The target was 16S rRNA (guanine(966)-N(2))-methyltransferase RsmD.

Target sequence: MIRIISGKYRHCQIEQPDNKNTRPTMDRVREAIFSSLRMNLEGKIVLDLFSGSGAMAIEAISNYASKAIAIEKNKLVYQTILKNIKKLNISNIETFNMDSISFLTTKINRVFDYIFVDPPYKEYDLLNECLYLISKNNFLDKYGYIIVECDNPTMIKIPKGFMIQKEKKYGKVYVLYLSHIN

Starting minibinder sequence: FEMGLNGLRLLNEEQLRRVLEVVQQDAEYGQEMMAEAREAGDEEEYQFYYDFYQDAMFNIALVEAALRRLAAQ

Predicted complex (target, then binder):
Amino acid sequence: MIRIISGKYRHCQIEQPDNKNTRPTMDRVREAIFSSLRMNLEGKIVLDLFSGSGAMAIEAISNYASKAIAIEKNKLVYQTILKNIKKLNISNIETFNMDSISFLTTKINRVFDYIFVDPPYKEYDLLNECLYLISKNNFLDKYGYIIVECDNPTMIKIPKGFMIQKEKKYGKVYVLYLSHIN
Amino acid sequence: FEMGLNGLRLLNEEQLRRVLEVVQQDAEYGQEMMAEAREAGDEEEYQFYYDFYQDAMFNIALVEAALRRLAAQ
Repeated sequence: MIRIISGKYRHCQIEQPDNKNTRPTMDRVREAIFSSLRMNLEGKIVLDLFSGSGAMAIEAISNYASKAIAIEKNKLVYQTILKNIKKLNISNIETFNMDSISFLTTKINRVFDYIFVDPPYKEYDLLNECLYLISKNNFLDKYGYIIVECDNPTMIKIPKGFMIQKEKKYGKVYVLYLSHIN
Repeated sequence: FEMGLNGLRLLNEEQLRRVLEVVQQDAEYGQEMMAEAREAGDEEEYQFYYDFYQDAMFNIALVEAALRRLAAQ
């Protein structure tokens, strides 16, 4: 079970899919990301490209984001997202059971304030292709951020016109905040 | 993190009060987790939530300043 940290679903618990990880480490990364975004989630639109349990999308909505989109390729994991959304009676998360590249190539003309990119493994080719498509197809708002989780920042290919605004390390996990060069 | 004050100036009073509520909840959460870490003798966990709490308190001050700025307009 995963706990929602703050906002209108504070203290609610959601189901975790077939993930066997160290909960304190995963909680710390999510807590740190949302601490950084807390002041700027009101009214925002977020994309969760590798959603898993839906925890990132749900936390954003709990903190008064206006809408979230959650993408999950695995059908069984996707059903967990649907169960969690139904349990909390959430109406402003749109879900897609599809791979992230297909989303970024077919569901164009959408603009997000925050885009979470956390592939489930060391899939840097997939991660970098997502970053390229986010740039190519203009998914990121002029003042928005892409939030990338990885274990080796040197493997990240920053798209032209983007820069790293902030980089933080939490144990073996790095979190990078990418923005447009303005 | 540098998104604080600039992001806040676009919000109206109702939105700022919702943000204030959430950052106040962060402060409460940080205090609870610090107390749990201290009882468990886990110094690394304590330090993580102490920093979390300090960030929340800083954010509260920023939101309160933004609310005062609106009241002065």

All structures and binding outcomes here were computed predictions, with no experiment behind them.

The Q25R mutant was predicted to bind far worse than the starting design, which remained the baseline. In binder helix 1, Gln25 had hydrogen-bonded to the backbone of target Gly7 and rested against target Arg10. The mutant could not be placed reliably on the target, perhaps because a long, positive side chain fitted poorly beside Arg10.

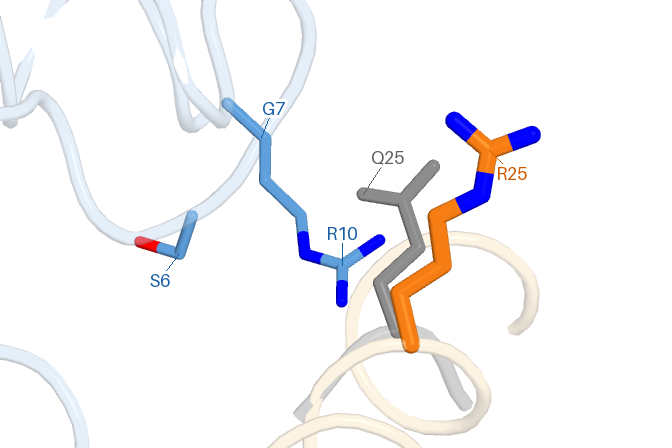
Q25R near target Ser6, Gly7 and Arg10, with the old side chain gray, the new one orange and target residues blue. Here and below, any dashes link polar atoms that lie close in one sampled model; a bond that most other predictions lack is treated as absent in the text.

F52E was compared with the baseline, and its predicted binding was worse. In binder helix 2, Phe52 had lain against target Glu31 and Ser35. Glutamate hydrogen-bonded to Ser35 but brought a negative charge close to Glu31, which lost its hydrogen bond with binder Tyr29. Repulsion probably outweighed the new bond.

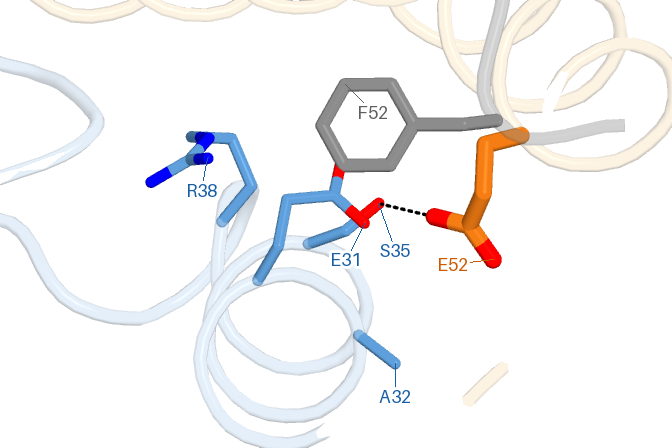
F52E with target Glu31, Ala32, Ser35 and Arg38.

When E45A was applied, predicted binding went up. Glu45 in binder helix 2 had formed a salt bridge with target Arg28, which alanine hardly reached. The contacts did not explain why giving up this bridge helped. E45A was carried into the baseline.

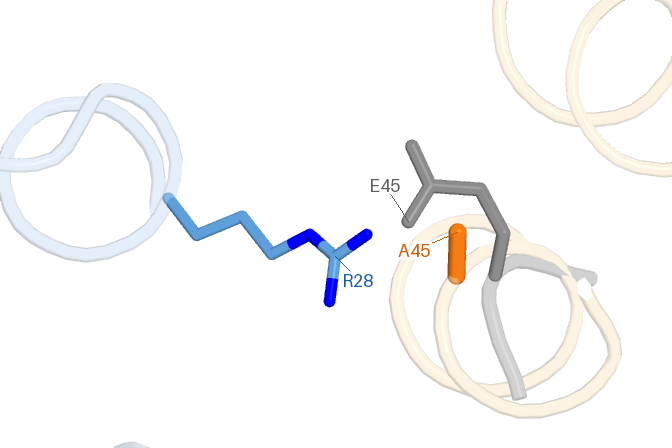
E45A beside target Arg28.

Against the new baseline, Q15Y lost on predicted affinity. Like Gln15 in binder helix 1, tyrosine touched target Glu42, and it added a hydrogen bond to the backbone of target Met39. However, binder Val23 and Leu62 both lost contact with Met39, suggesting that the ring was accommodated at the expense of hydrophobic packing.

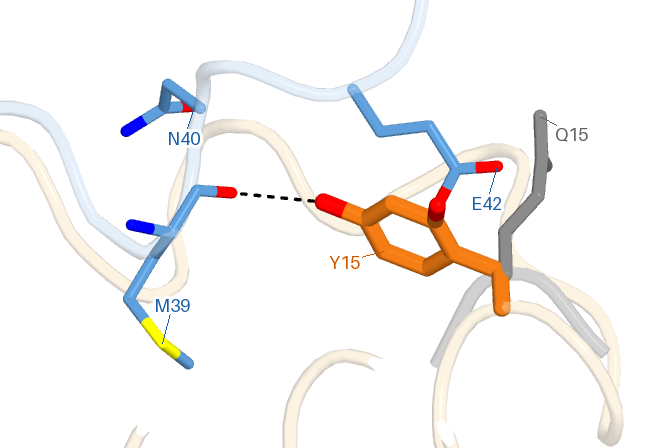
Q15Y with target Met39, Asn40 and Glu42.

The F48L mutant was modelled as binding far worse. In the baseline, Phe48 of binder helix 2 spanned target Arg28, Glu31, Ala32 and Tyr170, whereas leucine reached only Arg28. Binder Val23 also parted from target Arg38 and Met39, and new contacts near the binder's N-terminus did not compensate. Leucine seemed too small to cover this patch.

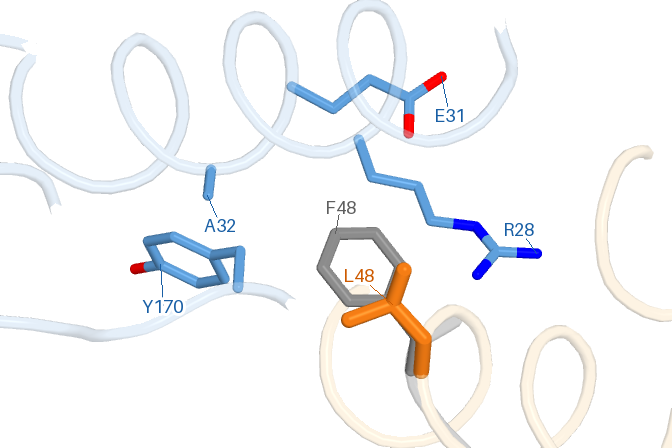
F48L with target Arg28, Glu31, Ala32 and Tyr170.

R18K was set against the baseline, and its computed binding was about equivalent. In binder helix 1, lysine kept Arg18's contact with target Tyr64 but dropped the salt bridge to target Glu42. Binder Gln15 picked up a hydrogen bond to Glu42, possibly offsetting the loss. The baseline kept Arg18.

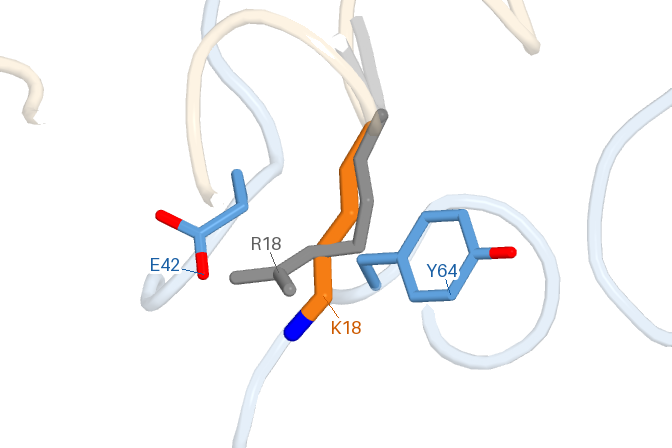
R18K beside target Glu42 and Tyr64.

With F1K applied, predicted binding stayed roughly flat. The binder's N-terminal Phe1 had leaned on target Lys166 and Tyr177, while Lys1 made a backbone hydrogen bond to target Tyr145. The ring appeared dispensable, but the mutation was not kept.

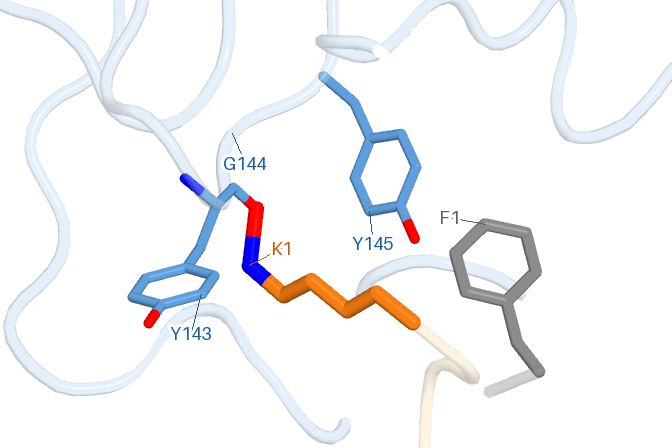
F1K near target Tyr143, Gly144 and Tyr145, with the old binder laid onto the new pose.

Against the baseline, the double mutant E28D and F48W lost on computed affinity. Shortening Glu28 in binder helix 1 broke its salt bridge with target Arg10. Binder Trp48 still covered target Arg28, Ala32 and Tyr170, and it hydrogen-bonded to target Glu31 where phenylalanine had packed. Either the shorter acid or the larger ring could have been responsible.

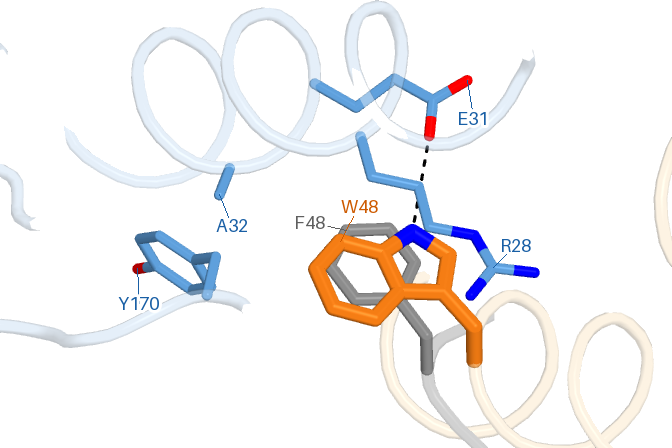
F48W with target Arg28, Glu31, Ala32 and Tyr170.

V22Q was predicted to bind the target far worse. Val22 in binder helix 1 had nestled among target Arg38, Asn63 and Tyr64, and glutamine lost the Asn63 contact. Hydrogen bonds from binder Glu21 to target Tyr64 and from binder Gln25 to target Gly7 also disappeared. A longer side chain probably unsettled its neighbours at this close-fitting site.

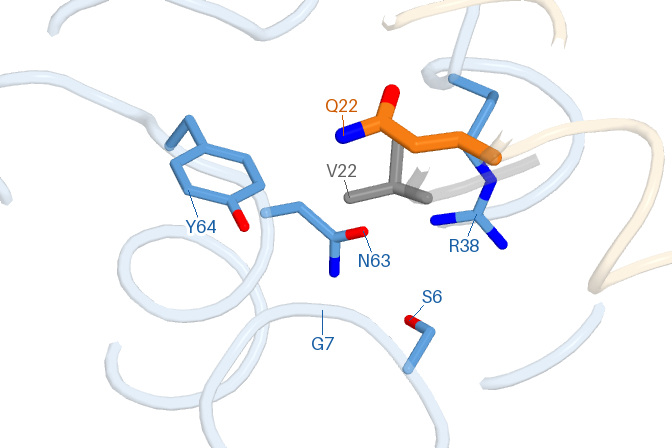
V22Q with target Ser6, Gly7, Arg38, Asn63 and Tyr64.

L8R and Q25D were assessed together, and predicted binding was better. Binder Asp25 kept glutamine's contacts with target Ser6, Gly7 and Arg10 and added a salt bridge to Arg10. In the binder's N-terminal loop, position 8 moved from target Met39 to target Tyr143, while binder Leu5 and Asn6 took up contacts with Met39. Neither mutation could be credited alone, and both entered the baseline.

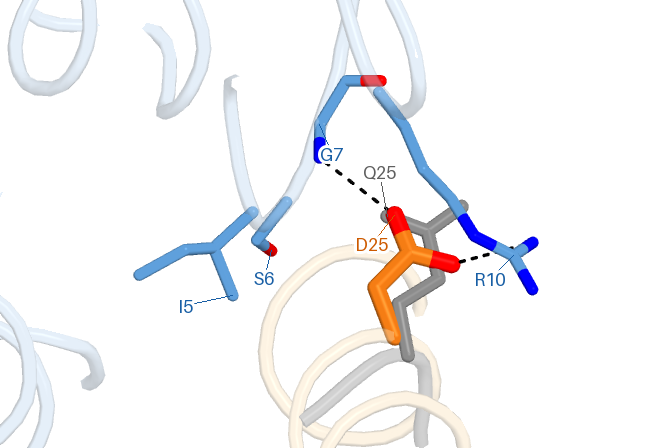
Q25D with target Ile5, Ser6, Gly7 and Arg10.

When N59Q was introduced, computed binding went down. Asn59 in binder helix 2 had touched target Met39. Glutamine kept that contact, reached target Arg38 and hydrogen-bonded to the backbone of target Ser35. Binder Arg9 meanwhile lost its hold on target Gly43, Lys44 and Asp113, although the contacts did not establish that as the cause.

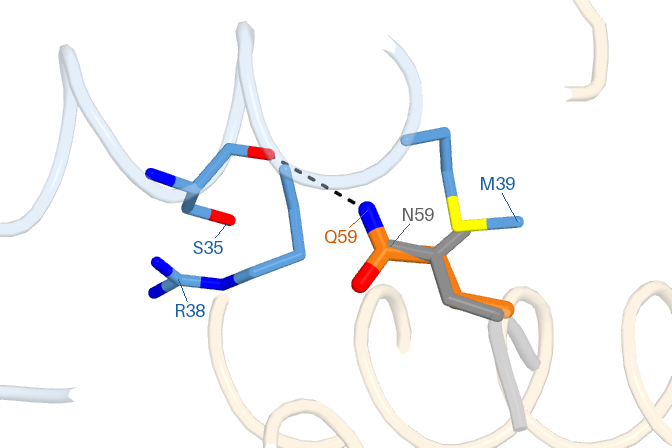
N59Q with target Ser35, Arg38 and Met39.

Against the baseline, D26S won on predicted affinity and was carried forward. In binder helix 1, serine replaced Asp26's salt bridge to target Arg38 with a hydrogen bond and stayed packed against it. A small neutral group may have been less costly to bury than a carboxylate. Binder Arg9 lost the same contacts as in N59Q, so they were apparently not essential.

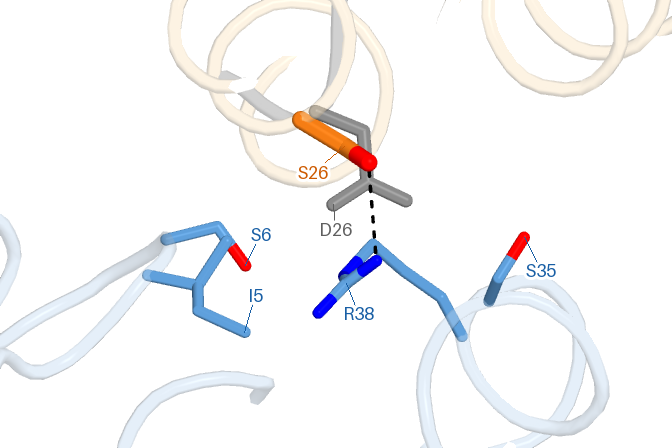
D26S with target Ile5, Ser6, Ser35 and Arg38.

The mutant combining N6D and N59F was expected to bind worse. Asn6 in the binder's loop had hydrogen-bonded to target Lys44, whereas aspartate only grazed target Tyr143. Binder Phe59 stayed on target Met39, but binder Leu62 came off it, and binder Glu32 lost its salt bridge to target Arg3. The two mutations' effects could not be separated.

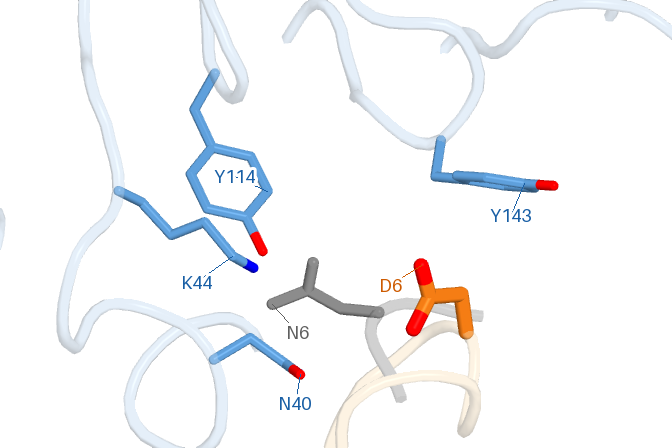
N6D with target Asn40, Lys44, Tyr114 and Tyr143.

R9K with R18K was compared with the baseline, and modelled binding was about the same. Binder Arg9 had only brushed target Gly43, and Lys9 found no lasting partner. Binder Lys18 lay against target Glu42 and Tyr64 without the salt bridge, and binder Gln15 again supplied a possibly compensating hydrogen bond to Glu42. Neither mutation was retained.

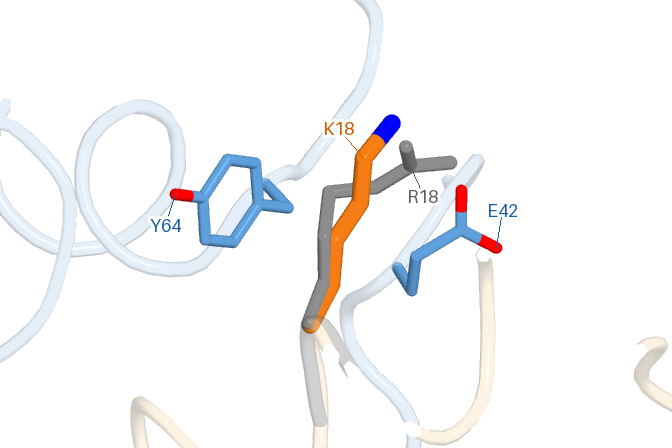
R18K with target Glu42 and Tyr64.

With D25P applied, predicted binding fell sharply. Binder Asp25 had engaged target Ser6, the Gly7 backbone and Arg10, but proline kept only a faint contact with Arg10. Binder Glu28 also lost its salt bridge to that arginine. Proline has no polar side chain or backbone NH, so it probably both removed an anchor and distorted helix 1.

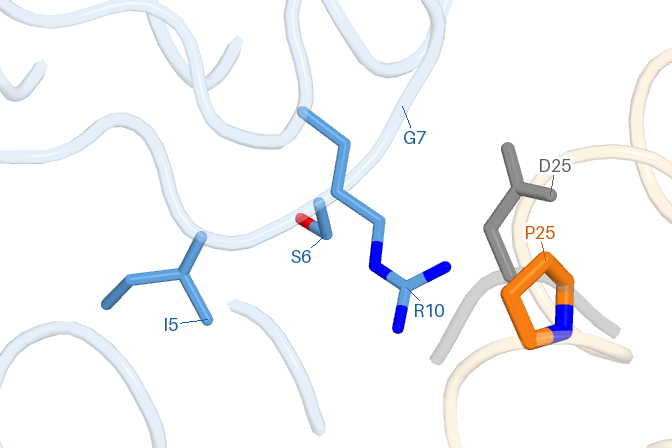
D25P with target Ile5, Ser6, Gly7 and Arg10.

Against the baseline, R8I roughly tied on predicted affinity and was not adopted. Binder Arg8 had rested on target Tyr143, while isoleucine returned to target Met39, as the original leucine had. Binder Leu11 gained contact with target Glu42, and binder Asn6 lost its bond to target Lys44. The loop seemed to have more than one comparable arrangement.

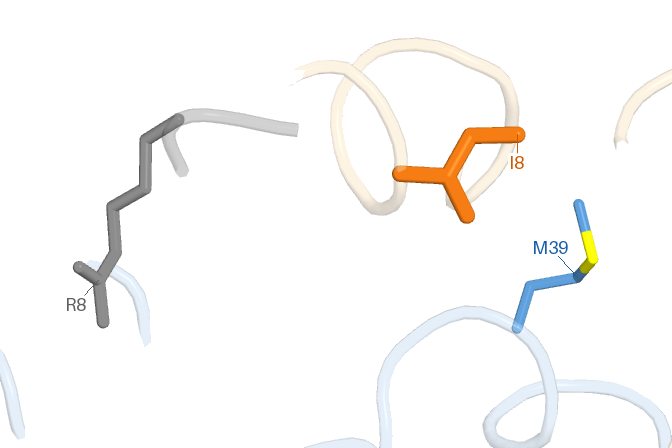
R8I near target Met39, with the old binder laid onto the new pose.

The D25N mutant was predicted to bind about as well as the baseline, which kept Asp25. Asparagine gave up the salt bridge but preserved the packing against target Ser6 and Arg10 and the hydrogen bond to the target's Gly7 backbone. This suggested that fit and hydrogen bonding mattered more here than negative charge.

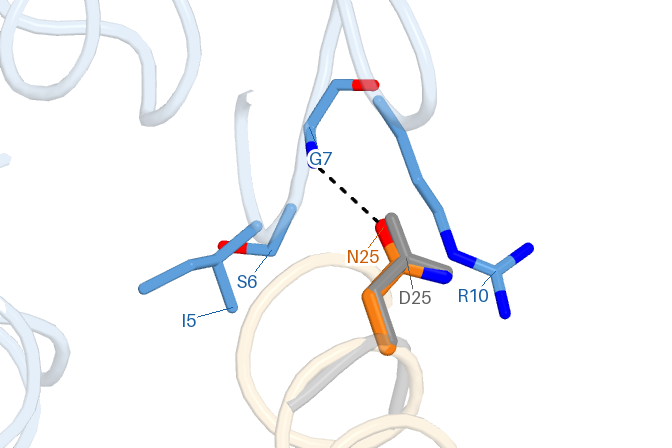
D25N with target Ile5, Ser6, Gly7 and Arg10.

V22L was set against the baseline, and its computed binding was far worse. Leucine retained valine's contacts with target Arg38, Asn63 and Tyr64 and also reached target Gly7. Yet binder Glu21 no longer packed against Tyr64, and binder Glu32 lost its bridge to target Arg3. Since polar glutamine and nonpolar leucine both fared badly, size or shape was the likely problem.

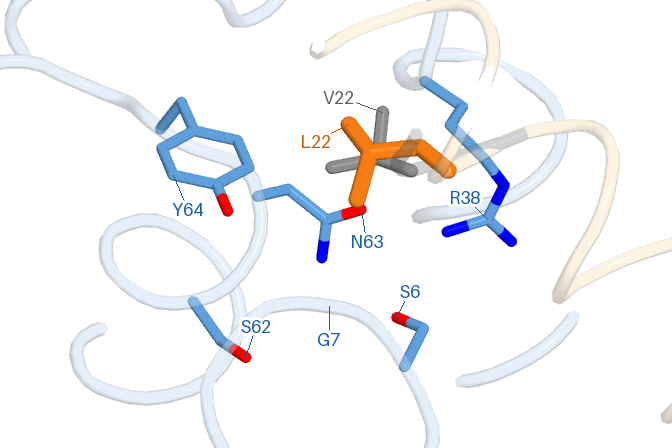
V22L with target Ser6, Gly7, Arg38, Ser62, Asn63 and Tyr64.

The best design overall carried L8R, Q25D, D26S and E45A. It had a confidently modelled interface and was predicted to bind far better than the start.

Final sequence: FEMGLNGRRLLNEEQLRRVLEVVQDSAEYGQEMMAEAREAGDEEAYQFYYDFYQDAMFNIALVEAALRRLAAQ

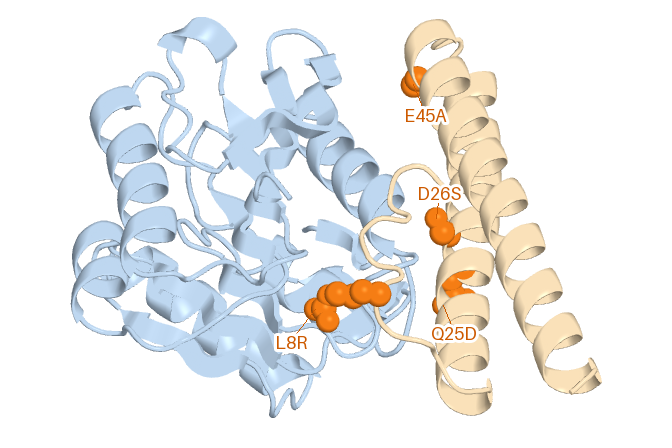
The final complex, with the target pale blue, the binder pale orange and the side chains that differ from the start as orange spheres.

For this target, the predictions favored a close fit at three binder positions: a compact valine at 22 against target Arg38, Asn63 and Tyr64; a short, hydrogen-bonding aspartate or asparagine at 25 beside target Gly7 and Arg10; and a phenylalanine at 48 across target Arg28, Glu31, Ala32 and Tyr170. Around these, they preferred serine at 26, alanine at 45 and phenylalanine at 52 to the acidic alternatives, with binder Val19, Val23, Asn59, Leu62 and Val63 surrounding target Met39. Binder positions 1, 8, 9 and 18 tolerated the substitutions tried. The predictions argued against longer side chains at 22 or 59, arginine or proline at 25, leucine at 48, tyrosine at 15, and a negative charge facing target Glu31.